# Fitting a minibinder to a KaiC-like domain

How do you cover a protein surface where greasy and charged groups sit side by side? A binder has to bury the hydrocarbon without leaving the charges stranded. That was the problem posed by a largely helical site on a KaiC-like domain-containing protein from Methanomicrobiales, where phenylalanines and leucines lay among threonines and lysines.

The target: MGIADSEGSSIYLYISDPSRMKQMNLNIVNDLVRKNTSCIIVTTNIPSSILANLYRKEGIVMEKIHFIDAITKYSLGSAPADQENTTFTSNPGNLTELGIAITEALKKRKEEDTALIFDSISTLLIYLSSPNISKFIHFLSNKIRLLDLKGVYLSAAKGLDPLLLTQISSIVDEVVETPKE

The starting binder, 64 residues long: SEEQEELEKKLSPEEKEALKKFREIAKKAKNADEAFLNFLEEVIDSHLSTIFDEVMFMELKKLQ

A model of the two together, with the target as the first chain:
Amino acid sequence: MGIADSEGSSIYLYISDPSRMKQMNLNIVNDLVRKNTSCIIVTTNIPSSILANLYRKEGIVMEKIHFIDAITKYSLGSAPADQENTTFTSNPGNLTELGIAITEALKKRKEEDTALIFDSISTLLIYLSSPNISKFIHFLSNKIRLLDLKGVYLSAAKGLDPLLLTQISSIVDEVVETPKE
Amino acid sequence: SEEQEELEKKLSPEEKEALKKFREIAKKAKNADEAFLNFLEEVIDSHLSTIFDEVMFMELKKLQ
Repeated sequence: MGIADSEGSSIYLYISDPSRMKQMNLNIVNDLVRKNTSCIIVTTNIPSSILANLYRKEGIVMEKIHFIDAITKYSLGSAPADQENTTFTSNPGNLTELGIAITEALKKRKEEDTALIFDSISTLLIYLSSPNISKFIHFLSNKIRLLDLKGVYLSAAKGLDPLLLTQISSIVDEVVETPKE
Repeated sequence: SEEQEELEKKLSPEEKEALKKFREIAKKAKNADEAFLNFLEEVIDSHLSTIFDEVMFMELKKLQ
């Protein structure tokens, strides 16, 4: 994979079959944390409590993980008050709140080796238009580059708007596709 | 606020101009998301400093 080792590349788009998305998230985060890279996990897809359990089972050093969870409050009506290392936002369609939370998390960690993992572009399409997603991803990408950090955007292959895929592909430094099916 | 005013003094001339554009867009916007997204469309090819981001987000929080 080599995200931590890439020369001249700082932002990646990873595309997989929908059934492999959870494993792709886990593999990427495991690789980064094993190389001592801190991860900010932005989830609009899987509640952070579920991702945290997956990471713990894999033996990932959880001190390297911070969640920005935009789906739990929306899906469940509330968020646990005592979940460590987690910022909850109100819903996946509130890009202003999400942008604020992400920017604050990135600034706190700009002096360490840090990656932002966004899970996922494809689930944002449920709540937002492709043009708005594209503008937001462009904003995030510029912020990550200015802070000299790493970024990984995850997406399922199916249901992805072809124009959005083209626009994000032109924004990121590298696109990594896994075999379909 | 005093914190916001102090941050604004640190902005470059380009960043001050961008903030002026943001405020004009925010006046026309129906809500914070519209202001944010319209501003991003206006400045999509520019770089923003960390200080400029803080002032912009302070303004956006007021609209929410």

Every structure here was computed, and every binding outcome was inferred from those models rather than measured. A script chose the edits, each made to the binder on the running best and judged against it.

## The loop and its flanking helices

We began with p.Ser46Val, and predicted affinity rose sharply. Neither serine nor valine at this loop position kept steady contact with the target. Elsewhere, binder Leu48 gained a backbone hydrogen bond to target Lys143, binder Asp53 packed against that lysine, and binder Thr50 reached target Leu147, although binder Ala32 lost its backbone bond to target Thr96. Perhaps the branched valine favored a better-placed loop. This design became the running best.

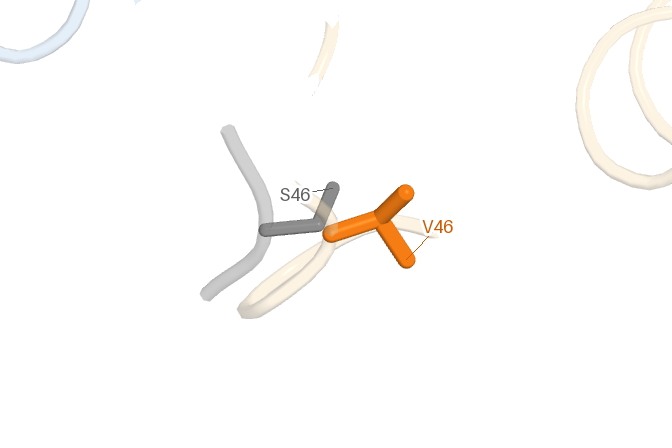
The p.Ser46Val edit, with no target residue near enough to draw; close-ups show old side chains in gray, new ones in orange and target residues in blue. Here and below, any dashes link polar atoms that lie close in one sampled model; only those that persist from model to model count as bonds in the text.

With p.Leu40Met, in helix 3, predicted affinity fell steeply. Leucine had rested on target Phe139, and methionine touched both Phe139 and Phe136. Reaching further was evidently not enough, and leucine's compact, branched shape may have fitted better.

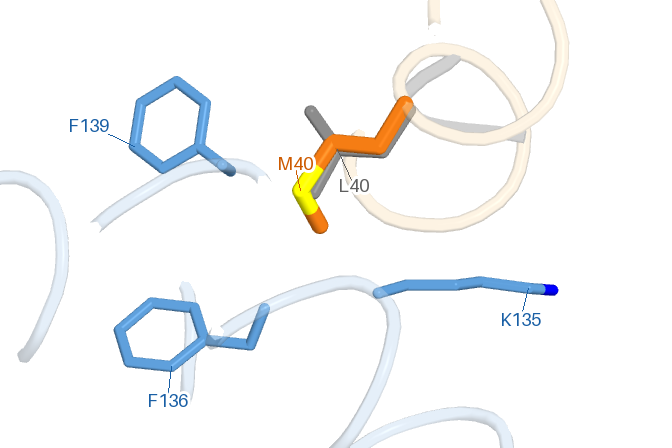
The p.Leu40Met edit with target Lys135, Phe136 and Phe139.

Next came p.Phe57Thr, in helix 4, and a large fall in predicted affinity. The ring had spanned target Gly99, Ile100, Thr103 and Phe139, whereas threonine met only Glu104. Binder Leu48 also lost its backbone bond, and contacts gained with target Thr96 and Thr103 did not compensate. A small polar side chain probably left this hydrophobic surface poorly covered.

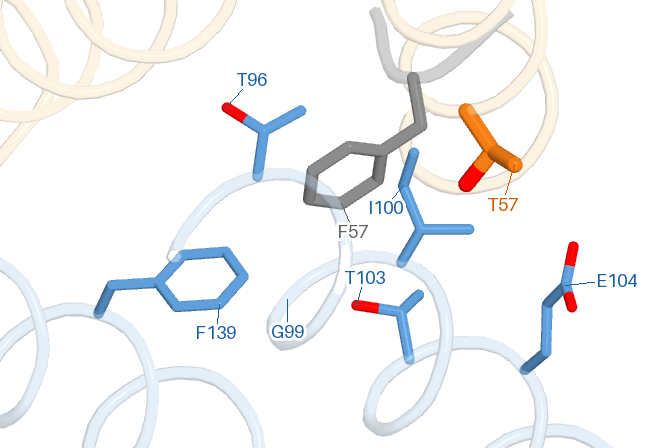
The p.Phe57Thr edit with target Thr96, Gly99, Ile100, Thr103, Glu104 and Phe139.

The p.Ala32Ile edit lowered predicted affinity. Both side chains lay against target Thr96, but with isoleucine, binder Asp33 lost its hydrogen bond to the Thr96 backbone and binder Leu37 left target Leu95. The extra bulk may have nudged helix 3 out of place.

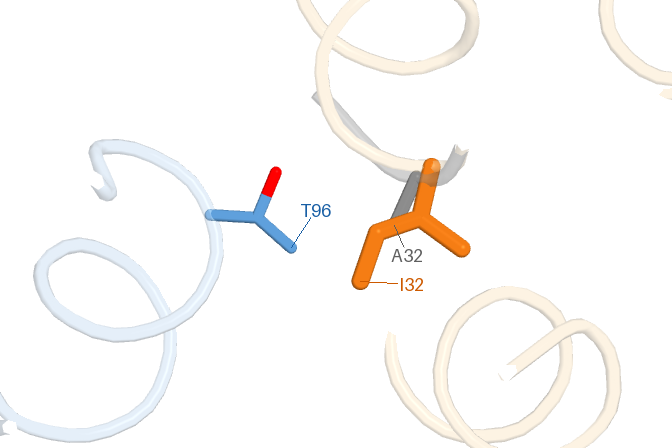
The p.Ala32Ile edit with target Thr96.

Back in the loop, p.His47Ile raised predicted affinity. Histidine had no lasting contact, while isoleucine just grazed target Leu146. A nonpolar side chain plausibly suited that neighbor, though so light a touch hardly explains the gain. The running best now carried Val46 and Ile47.

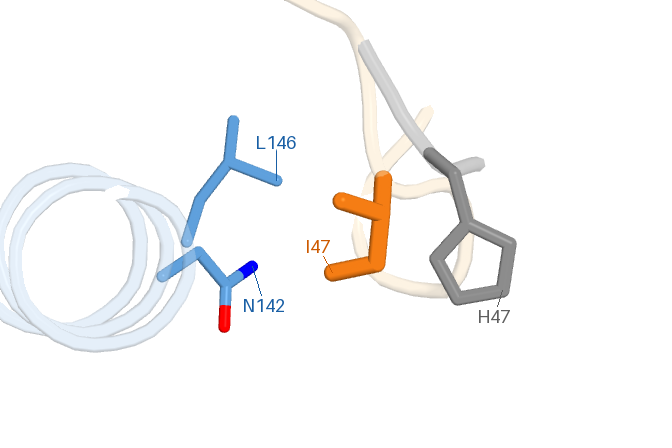
The p.His47Ile edit with target Asn142 and Leu146.

## Around target Thr96 and Lys107

For p.Asp33Ser, predicted affinity fell. The aspartate in helix 3 had hydrogen-bonded to both the side chain and backbone of target Thr96. Serine only brushed Asn94 and Thr96, and binder Ile44 stopped packing against target His138. The shorter hydroxyl side chain apparently could not stand in for a carboxylate.

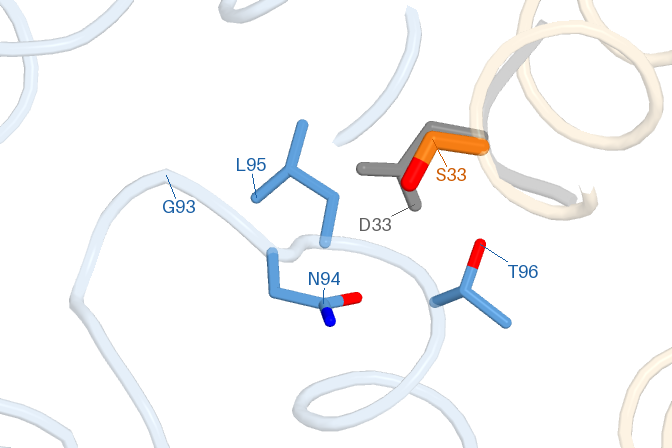
The p.Asp33Ser edit with target Gly93, Asn94, Leu95 and Thr96.

Reversing a charge in helix 4 with p.Glu54Arg brought a fall in predicted affinity. Glutamate had packed against target Lys107 and formed a salt bridge with it. Arginine kept the packing but set positive beside positive, probably turning attraction into repulsion.

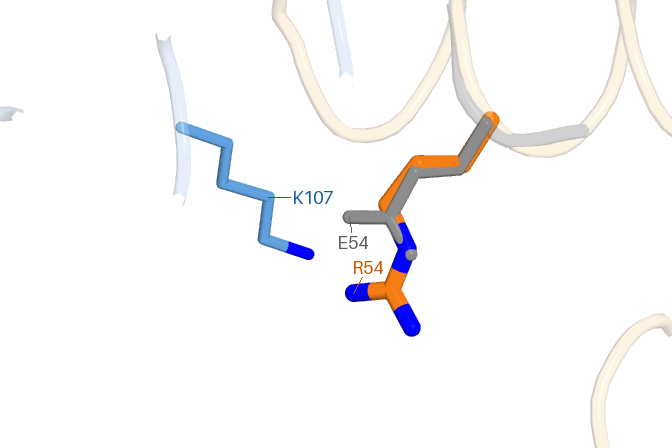
The p.Glu54Arg edit with target Lys107.

After p.Phe36Arg, predicted affinity fell a long way. This helix 3 phenylalanine had nestled among target Leu95, Thr96, Phe136 and Phe139. The arginine design could not be placed reliably, so its contacts were unknown, but burying a charge in that oily patch would likely be costly.

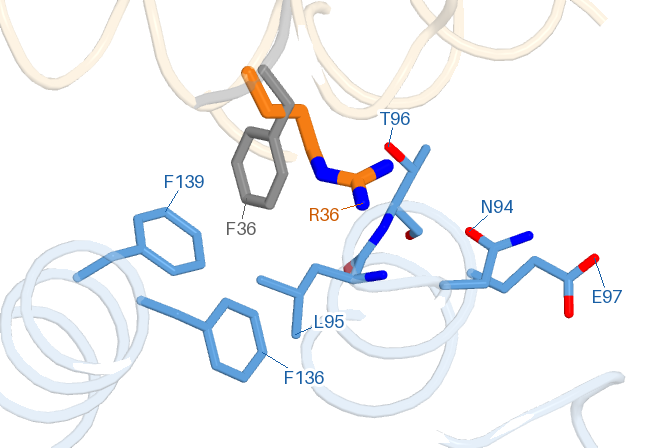
The p.Phe36Arg edit, overlaid on the earlier design's pose, with target Asn94, Leu95, Thr96, Glu97, Phe136 and Phe139.

Returning to helix 4, p.Glu54Asp gave a rise in predicted affinity. Aspartate kept the salt bridge to target Lys107 but no longer packed against it, and binder Thr50 took up that packing. The shorter acid may have preserved the attraction while making room for its neighbor. Asp54 joined the running best.

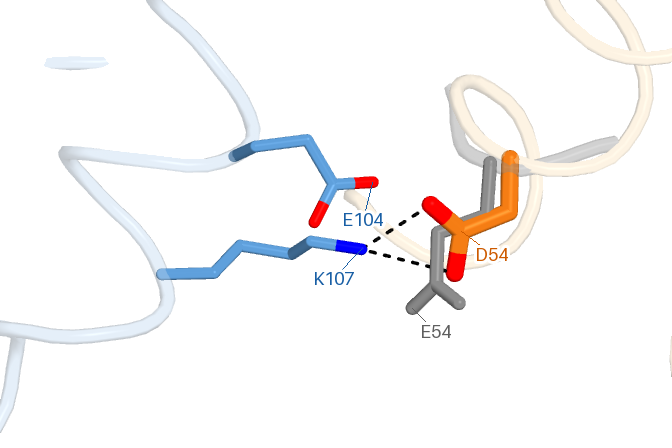
The p.Glu54Asp edit with target Glu104 and Lys107.

Further along that helix, p.Leu60Ile reduced predicted affinity. Either isomer touched target Thr96, but binder Ala32 lost its own contact there. Isoleucine branches closer to the backbone, which may have disturbed how the two helices met around the threonine.

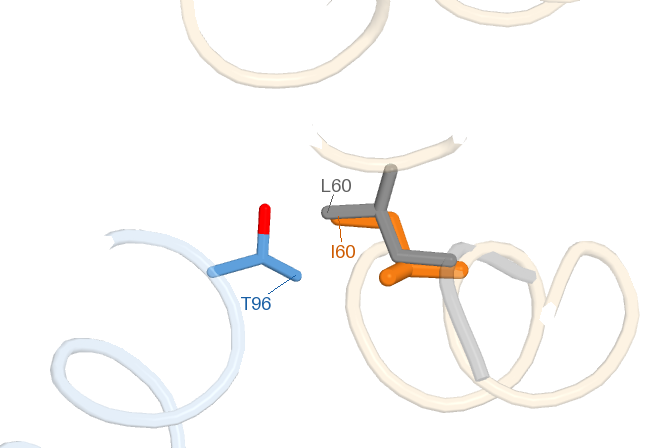
The p.Leu60Ile edit with target Thr96.

## Near target Lys143 and Phe139, and away from the site

The loop edit p.Leu48Phe sent predicted affinity down. The backbone hydrogen bond to target Lys143 survived, and binder Ile47 gained a contact with target Asn142. These contacts did not account for the fall.

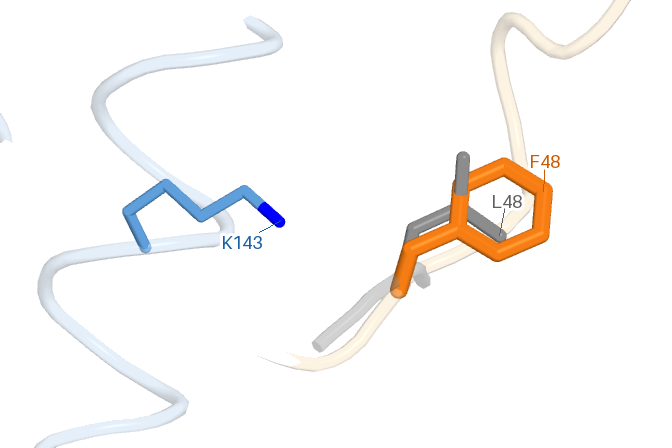
The p.Leu48Phe edit with target Lys143.

With p.Glu14Lys, in helix 2, predicted affinity held roughly level. Neither residue engaged the target, which probably explains why the charge mattered little. Binder Ile47 again picked up target Asn142, to no evident benefit.

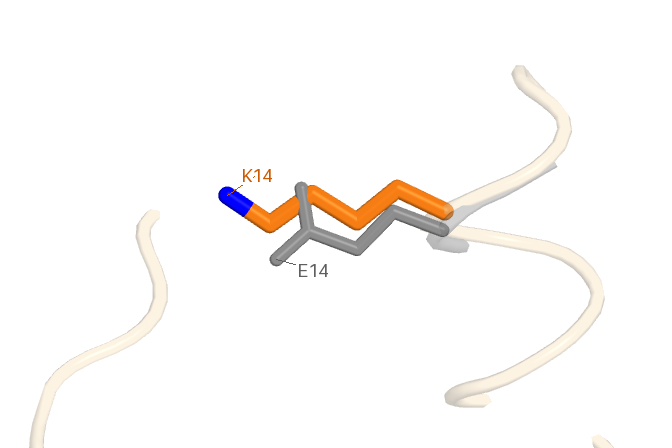
The p.Glu14Lys edit, with no target residue close enough to show.

The p.Ile51Lys design was about unchanged in predicted affinity. Although this position lay in helix 4, beside interface residues, neither isoleucine nor lysine made persistent contact with the target.

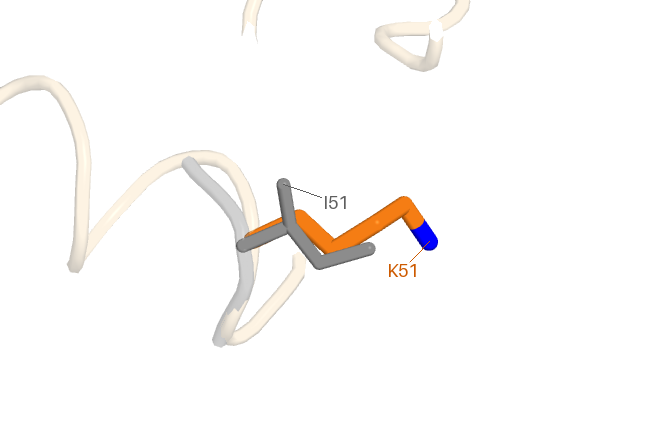
The p.Ile51Lys edit, with no target residue in drawing range.

Then came p.Leu40Tyr, and predicted affinity fell heavily. In the running best, leucine touched target Lys135 and Phe139, while tyrosine touched Phe139 and Lys143. New contacts from binder Asp33 and Leu37 did not make up the difference. Taken with the methionine result, this suggested a space shaped for leucine rather than for a longer side chain.

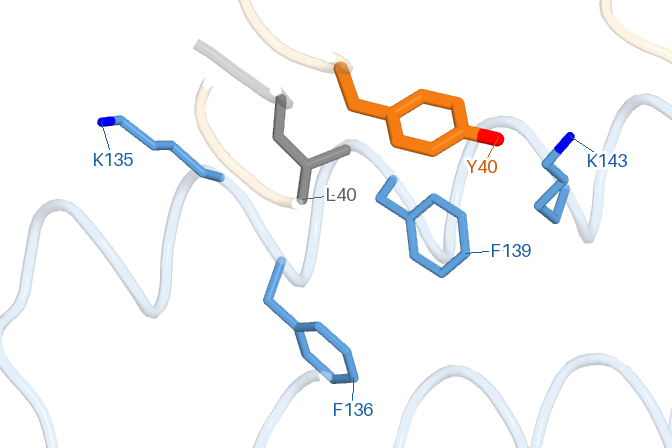
The p.Leu40Tyr edit with target Lys135, Phe136, Phe139 and Lys143.

In helix 2, p.Phe22Leu left predicted affinity much as it was. Neither side chain had a steady partner on the target. Binder Met56 gained packing with target Phe139, and binder Phe57 with target Thr96, but the edit was not kept.

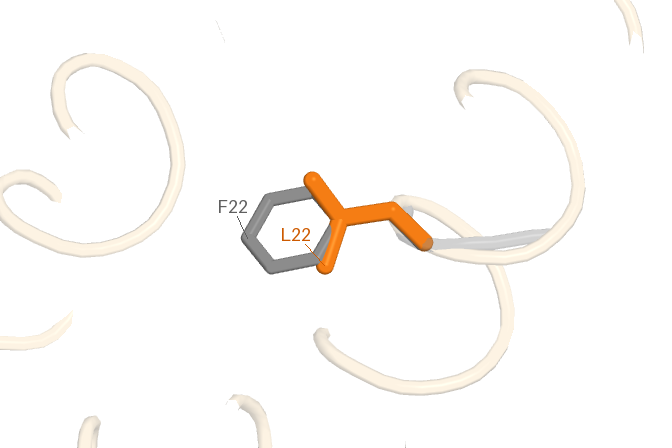
The p.Phe22Leu edit, with no target residue near enough to appear.

With p.Asp53Phe, in helix 4, the fall in predicted affinity was large. Aspartate had packed against target Phe139 and Lys143 and formed a salt bridge with the lysine. The new design had no dependable modelled position. Losing the charge and adding a bulky ring could both have contributed.

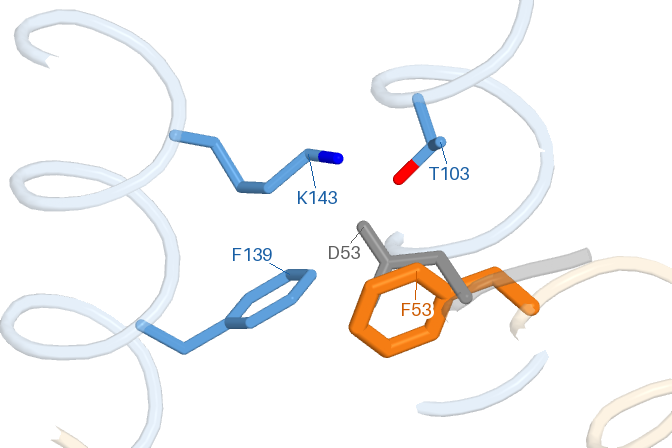
The p.Asp53Phe edit with target Thr103, Phe139 and Lys143.

## The whole interface

The best design overall carried p.Ser46Val/p.His47Ile/p.Glu54Asp. Its interface was modelled with confidence, and its predicted affinity had risen far above that of the start.

Its sequence: SEEQEELEKKLSPEEKEALKKFREIAKKAKNADEAFLNFLEEVIDVILSTIFDDVMFMELKKLQ

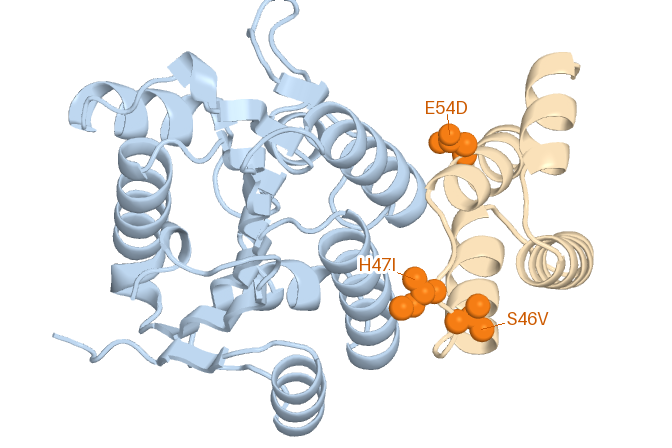
The final complex, with the target in pale blue, the binder in pale orange and side chains that differ from the start as orange spheres.

So what did this target want? The predictions favored a hydrophobic center, with binder Phe36, Leu40 and Phe57 gathered around target Phe139 and the rings extending toward Leu95 and Ile100. Around it they favored acids: binder Asp33 hydrogen-bonding to target Thr96, Asp53 paired with Lys143, and the short Asp54 paired with Lys107. Binder Glu41 also paired with target Lys135, though it was never varied.

Near target Thr96, the models preferred a small alanine at binder position 32 and leucine at 60. In the binder's loop they preferred branched aliphatic residues at 46, 47 and 48, even with little direct side-chain contact. Positions 14, 22 and 51 tolerated the edits tried.

The predictions argued against replacing the central rings with polar or charged groups, lengthening Leu40, removing the tested acids, or facing target Lys107 with another positive charge.